The target was the acyl-CoA thioesterase from Roseitalea porphyridii.

Target sequence: MPDAAPSPRSADFPHHVVERLRFGDTDQQGHINNAVFATLFESGRVAFLYDVDKGLPPAGSQFVIAQLTIRFLGEMRFPGEVIVASGVSRIGNSSVTLSQALFVGDACTATADSVIVLTDLESRRSTPLTASVRAHFEVLAIEA

Starting minibinder sequence: GKRRIRVQATRDEDGGERTITLHFPFNEDDFPDAPDDEAVESDDNTFVMVVEIDDDDNLEEVAAALIELAEARFFR

All structures and shifts in binding described here came from computation, not from experiment.

## Variant 1: L22N and I67F

Together, L22N and I67F were predicted to diminish binding sharply. In the starting design, which served as the template, L22 on the binder's second strand made a backbone hydrogen bond with target L68, and I67 on its helix rested against target N34. The variant could not be placed reliably on the target, so its contacts were unknown. Either a polar asparagine in the strand or a bulky ring on the helix may have upset the fit.

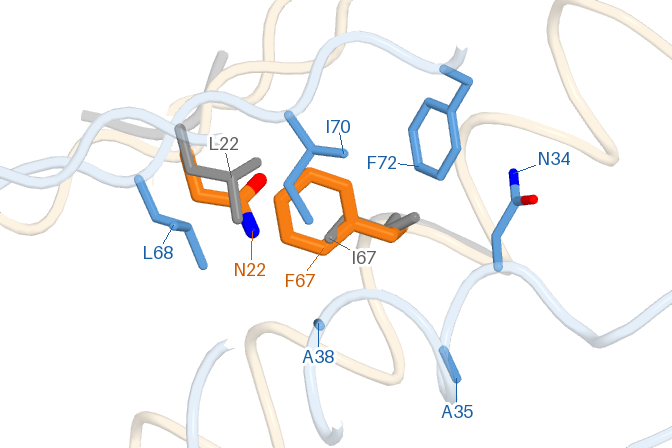
L22N and I67F near target N34, L68 and F72, with old side chains in gray, new ones in orange and target residues in blue. Each close-up shows one of several predicted models, with close polar atoms joined by dashes; some don't hold up in repeat predictions, and the text doesn't count them.

## Variant 2: L22I and I67V

With L22I and I67V, predicted binding was essentially unchanged, and the template stayed. Binder I22 kept the backbone bond to target L68, while the smaller V67 still lay against target N34 and also reached A35. Both positions seemed to tolerate a branched hydrophobic residue no larger than the original.

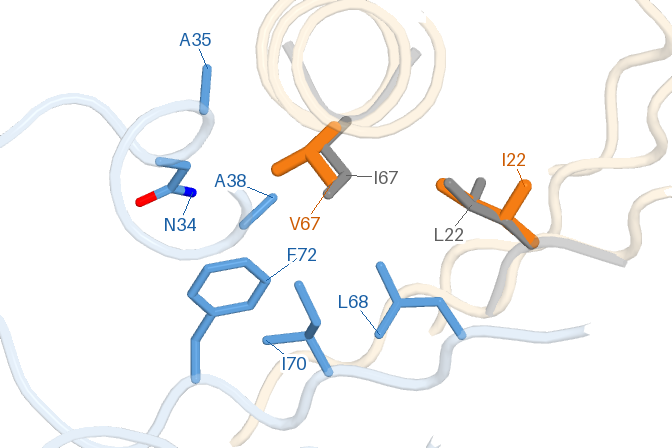
L22I and I67V beside target N34, A35 and L68.

## Variant 3: T19S and I20N

The strand mutations T19S and I20N were predicted to diminish binding greatly. Binder S19 touched target R71 as threonine had. N20 preserved the backbone bond to target I70 but lost isoleucine's contact with F72, a ring now met by binder I67 and E71. An amide is a poor substitute for a hydrocarbon beside an aromatic ring, although serine, which favors strands less than threonine, may also have contributed.

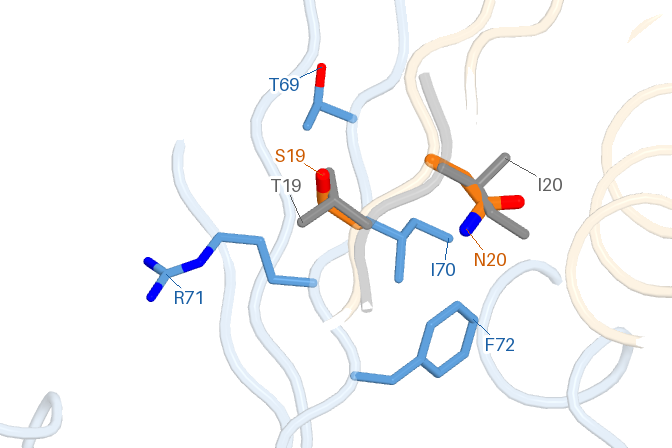
T19S and I20N alongside target I70, R71 and F72.

## Variant 4: F24H and E68M

Combining F24H with E68M was predicted to diminish binding. Binder F24 had covered target I65 and A66 and formed a backbone bond with A66. The smaller, more polar histidine held on to A66 but let go of I65. On the helix, M68 settled against target A35, which glutamate had only grazed. The lost hydrophobic contact may have outweighed that gain.

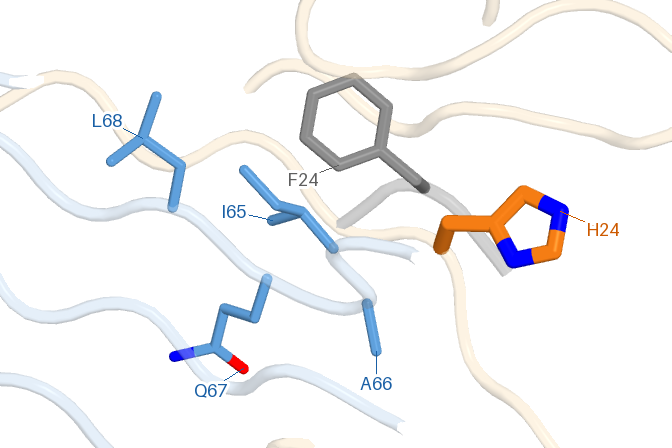
F24H next to target I65 and A66.

## Variant 5: A63Y and I67L

A steep fall in predicted binding followed A63Y and I67L, both on the helix. Binder A63 had scarcely reached target L68, whereas tyrosine pressed on target I65 and hydrogen-bonded to its backbone. L67 contacted target A38 in place of N34. Meanwhile binder L59 lost target I65, and F24 picked up target V64. These rearrangements suggested that the large ring, the reshaped side chain at 67, or both had displaced the helix.

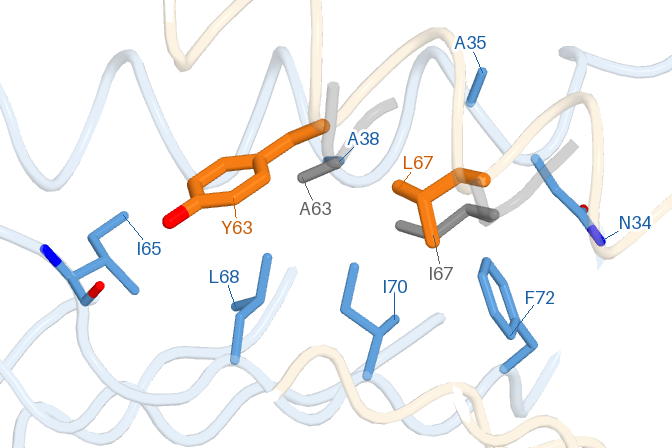
A63Y and I67L among target N34, A38, I65 and L68.

## Variant 6: F24L and E60S

F24L and E60S were jointly predicted to diminish binding. Leucine retained the contacts of binder F24 with target I65 and A66, though with less surface to offer. On the helix, E60 had formed a salt bridge with target R45 while lying close to the like-charged E42. Serine gave up the bridge for a hydrogen bond to E42, and binder H23 gained one to target Q67. The contacts did not reveal which mutation was costly.

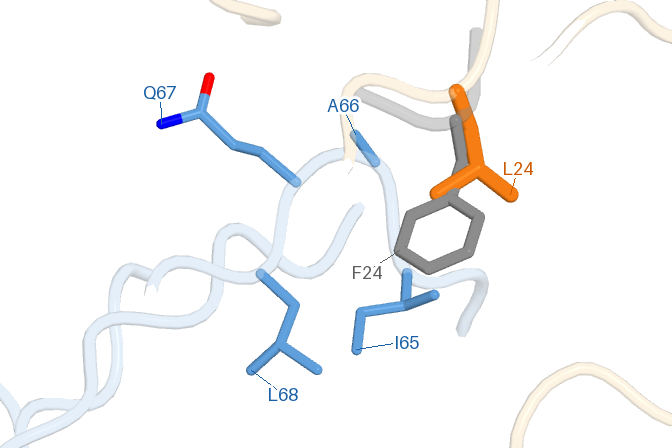
F24L beside target I65 and A66.

## Variant 7: E17M and A64W

The variant carrying E17M and A64W was predicted to diminish binding. Methionine on the binder's strand lay against target R71 and L73 but could not reproduce glutamate's salt bridge to R71. On the helix, A64 had only skimmed the target, whereas tryptophan contacted its A35, V36 and T39. More contact need not mean a better fit, and so large a ring may have crowded the two helices.

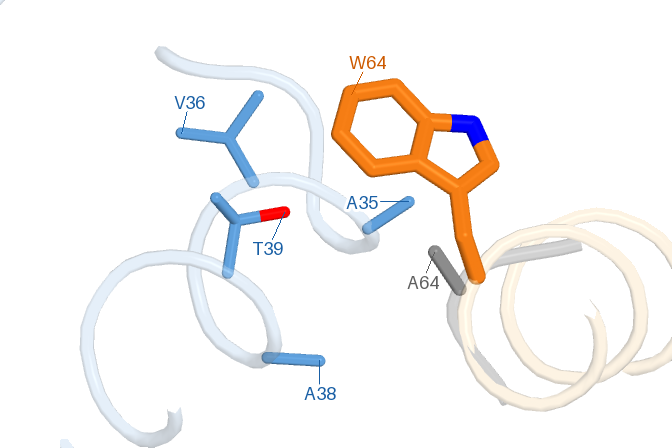
A64W facing target A35, V36 and T39.

## Variant 8: G15T and H23R

G15T and H23R were predicted to boost binding, and this variant became the template. Binder position 15, in a loop, had no lasting target contact before or after. R23 only brushed target A66 and Q67, although histidine had packed against Q67. Elsewhere, binder F26 gained a contact with target S126. The mutated residues' own contacts did not explain the improvement.

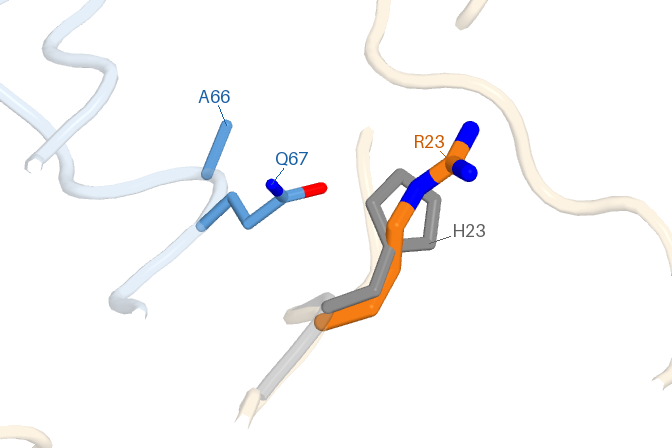
H23R near target A66 and Q67.

## Variant 9: I20V, P25I and D55E

The trio I20V, P25I and D55E was predicted to boost binding, and all were carried into the new template. Binder V20 kept both the backbone bond to target I70 and the hydrophobic contact with F72. In a loop where aspartate had made no stable contact, the longer E55 reached target R124 to form a salt bridge.

Binder position 25 stayed clear of the target, yet its neighbors moved: F26 left target V117 and S126 for A66, and D30 made a backbone bond with target S126. Removing the rigid proline may have let the loop resettle, but no single mutation could be credited.

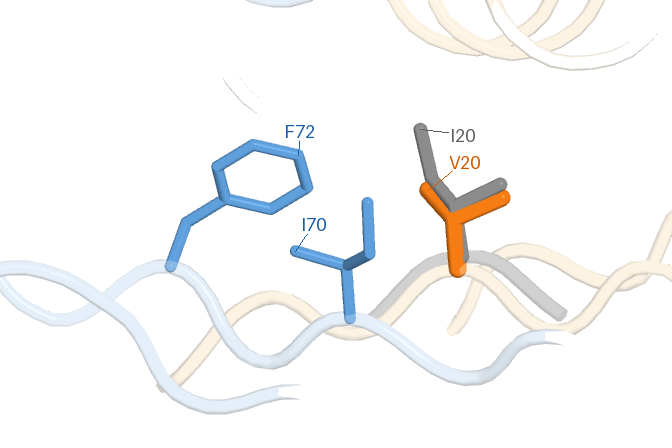
I20V beside target I70 and F72.

## Variant 10: R18A and L59K

Introducing R18A and L59K was predicted to diminish binding, so neither was kept. Binder A18 maintained the backbone bond to target F72, which needs no particular side chain. K59 contacted target V64 as well as leucine's partner I65, while binder I67 lost touch with target I70. Placing a charge against hydrophobic residues was one plausible cost, and removing arginine's long side chain was another.

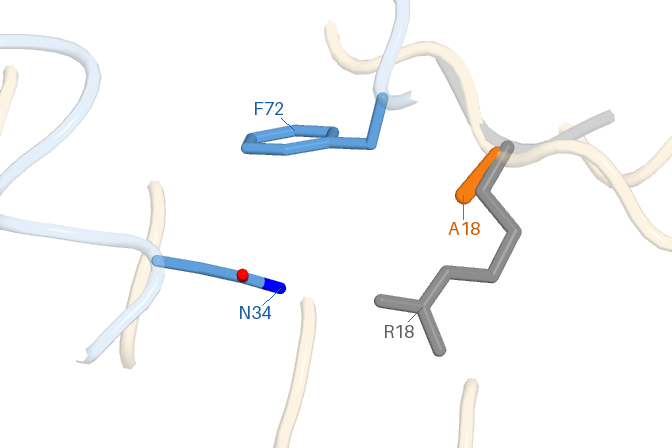
R18A with target N34 and F72.

## Variant 11: R18V and A64L

Paired with A64L, R18V was predicted to diminish binding. The backbone bond from binder position 18 to target F72 again survived. L64 leaned on target A38 and binder E68 gained target A35, but the helix lost the contacts of L59 with target I65 and I67 with target N34. Leucine, like tryptophan, may have been too large at 64, though the missing arginine was also a suspect.

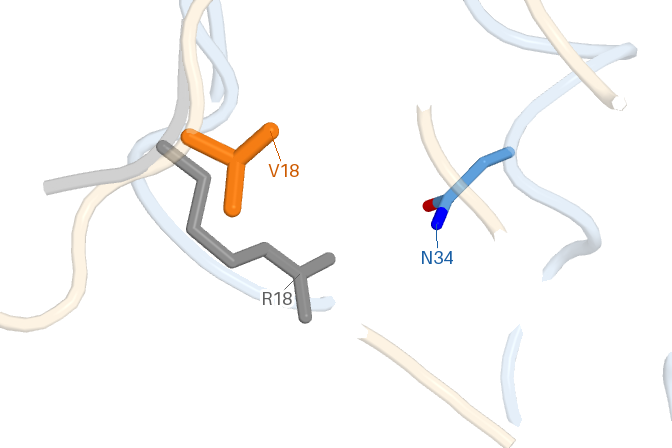
R18V with target N34.

## Variant 12: A64V and A70V

The helix mutations A64V and A70V were predicted to boost binding, making this variant the template. Like alanine, the binder's V64 only skimmed target A35, A38 and T39, and V70 had no persistent target contact. The changes came elsewhere: binder R18 and F75 both packed against target F72 and E68 met target A35, while I67 lost target I70. A modest increase in bulk may have seated the helix better, an indirect effect that could not be assigned to either valine.

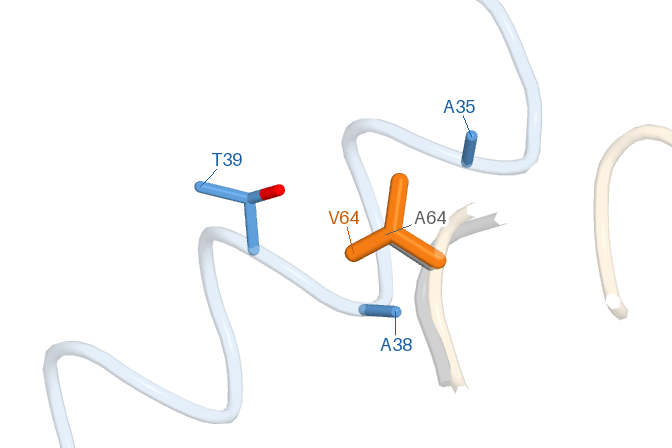
A64V opposite target A35, A38 and T39.

## Variant 13: V20A, D33S and E71R

Predicted binding was diminished by V20A, D33S and E71R, and the template was retained. Binder A20 kept its backbone bond but no longer reached target F72, and R71 touched target N34 without glutamate's hydrogen bond. In the loop, D33 had hydrogen-bonded to the backbone of target N93, S94 and S95 and to both serines. S33 held none of these, and binder D30 and F31 lost contacts with target S126 and T119, respectively. Any of the mutations could have contributed.

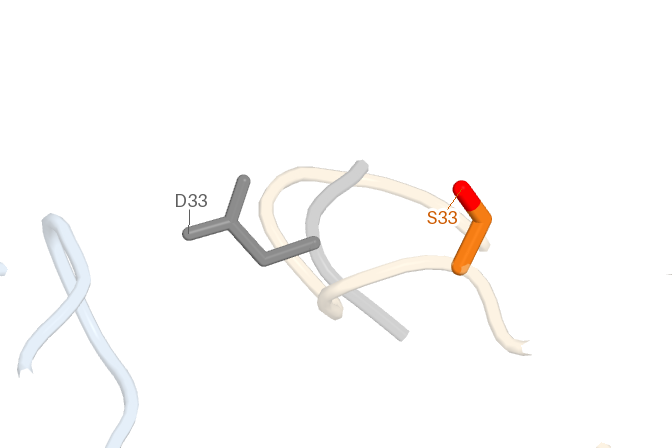
D33S, with the old binder laid onto the new pose and no target residue near enough to be drawn.

## Variant 14: L22I and D33N

L22I with D33N was predicted to diminish binding. Binder I22 preserved the backbone bond to target L68 and had been tolerated in variant 2, which pointed toward D33N. Despite its similar shape, asparagine lost the whole network with target N93, S94 and S95, and the hold of binder D30 and F31 loosened. A carboxylate accepts hydrogen bonds well from backbone amides and hydroxyls, so the charge itself probably mattered.

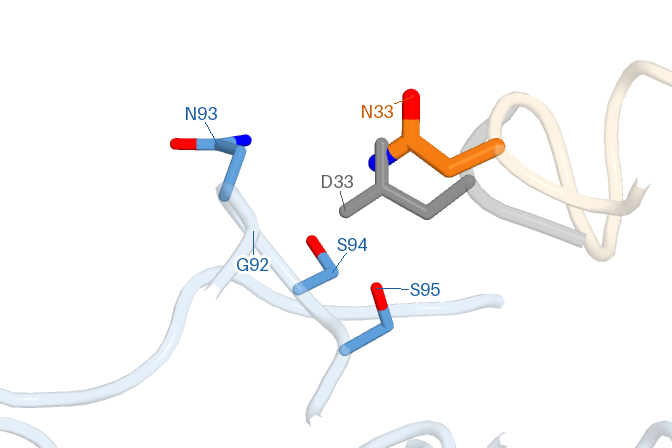
D33N near target N93, S94 and S95.

## Variant 15: T19I and E68D

T19I and E68D left predicted binding about where it was and were not adopted. Binder I19 lay against target R71 as threonine had, and the shorter D68 still touched target A35. Neither threonine's hydroxyl nor glutamate's extra length appeared essential.

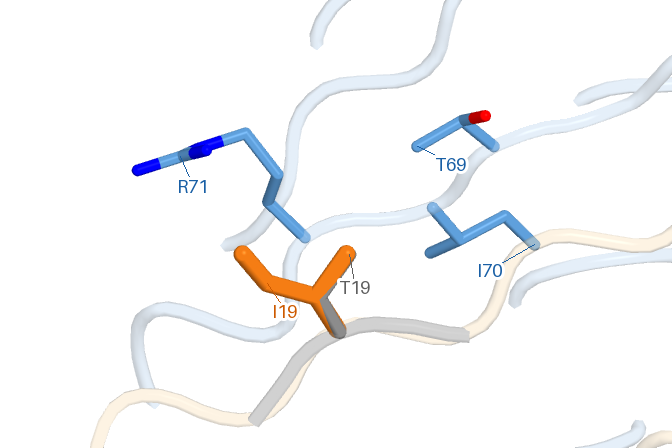
T19I alongside target T69, I70 and R71.

## Variant 16: F24Y and I67R

F24Y and I67R were predicted to diminish binding severely. Binder Y24 kept the backbone bond to target A66, but its ring moved from I65 and A66 to target V64. R67 left target N34 for F72, and binder E60 shifted from target E42 toward A38 and L68. The added hydroxyl, the long charged side chain, or both seemed to have pushed the binder out of position.

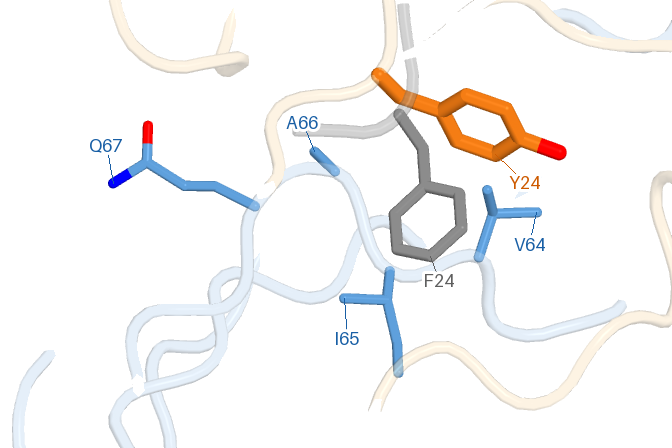
F24Y beside target V64, I65 and A66.

## Variant 17: E17L and E60N

No appreciable change in binding was predicted for E17L and E60N, so the template stood. Binder L17 only grazed target L73, against which glutamate had packed. N60 lost the salt bridge to target R45 but escaped the repulsion from E42 and hydrogen-bonded to both T39 and E42. Those effects may have canceled. The result also hinted that F24L and A64W, more than their partners, had hurt variants 6 and 7.

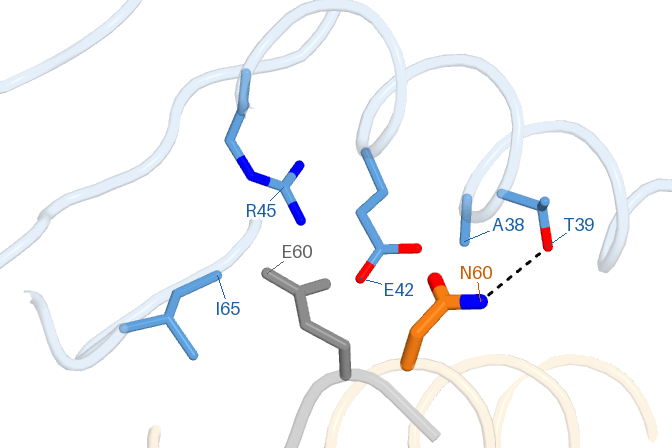
E60N among target T39, E42 and R45.

## Variant 18: D30N, A34E and P35T

The loop mutations D30N, A34E and P35T were predicted to diminish binding and were discarded. Binder D30 had formed a salt bridge with target R125 and hydrogen bonds with S126, P35 had rested on target Q67 and V115, and A34 had brushed target A66. None of the replacements kept a stable contact, and binder F31 lost target T119 and R125. Losing a charge and a rigid proline together may have loosened the loop.

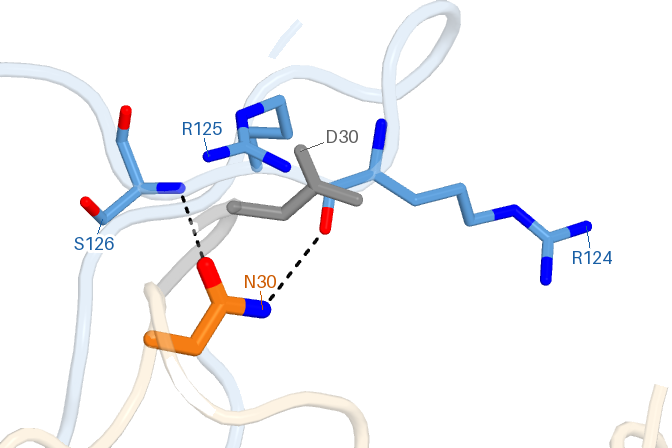
D30N near target R124, R125 and S126, with the old binder laid onto the new pose.

## Variant 19: D30G and F31N

D30G and F31N were predicted to diminish binding. Glycine lost the hold of binder D30 on target R125 and S126. The ring of F31 had lain across target V117, T119, R125 and S126, whereas asparagine merely brushed A66 and V117. Binder D33 also lost bonds to target N93 and S94, and P35 left V115, suggesting that the loop's contacts depended on one another.

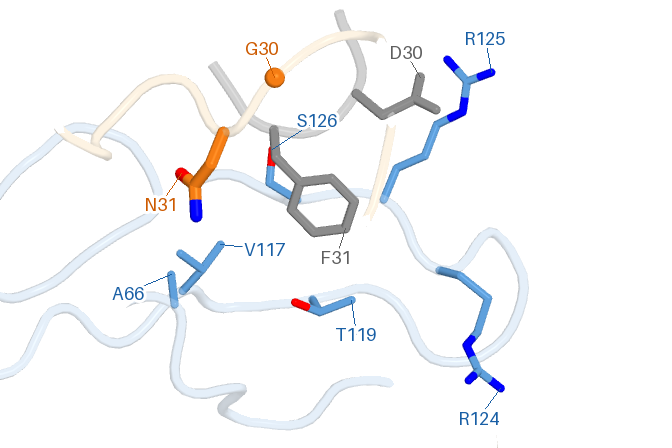
D30G and F31N near target V117, T119, R125 and S126.

## What the predictions favored

Variant 12 was the best design overall, carrying G15T, I20V, H23R, P25I, D55E, A64V and A70V. Its modelled interface was confident, and it was predicted to bind far better than the starting design.

Final sequence: GKRRIRVQATRDEDTGERTVTLRFIFNEDDFPDAPDDEAVESDDNTFVMVVEIDEDDNLEEVAVALIELVEARFFR

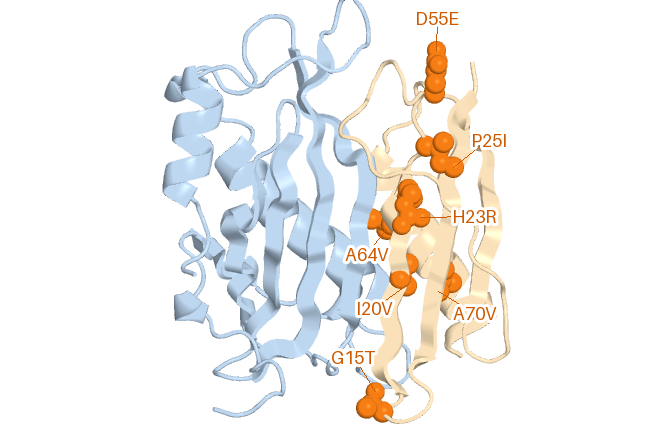
The final complex, with the target in pale blue, the binder in pale orange and side chains that differ from the start as orange spheres.

The predictions favored a binder strand paired along the target's edge, with backbone bonds from positions 18, 20, 22 and 24 to target F72, I70, L68 and A66. The preferred side chains were arginine at 18, which in the final model also formed a salt bridge with target E75, valine or isoleucine at 20 against target F72, leucine or isoleucine at 22, and phenylalanine at 24 over target I65 and A66.

In the binder's loops, they favored D30 against target R125 and S126, F31 over V117 and T119, D33 at N93 to S95, P35 on V115, and E55 reaching R124. On the helix, compact hydrophobic residues fared best: leucine at 59, alanine at 63, valine at 64, and isoleucine or valine at 67, with E71 hydrogen-bonding to target N34. Binder positions 17, 19, 60 and 68 seemed more forgiving.

Because mutations came in groups, these preferences remained inferences. The predictions argued against bulky residues at binder positions 63, 64 and 67, polar or charged replacements for hydrophobic contacts, and neutralizing the loop aspartates.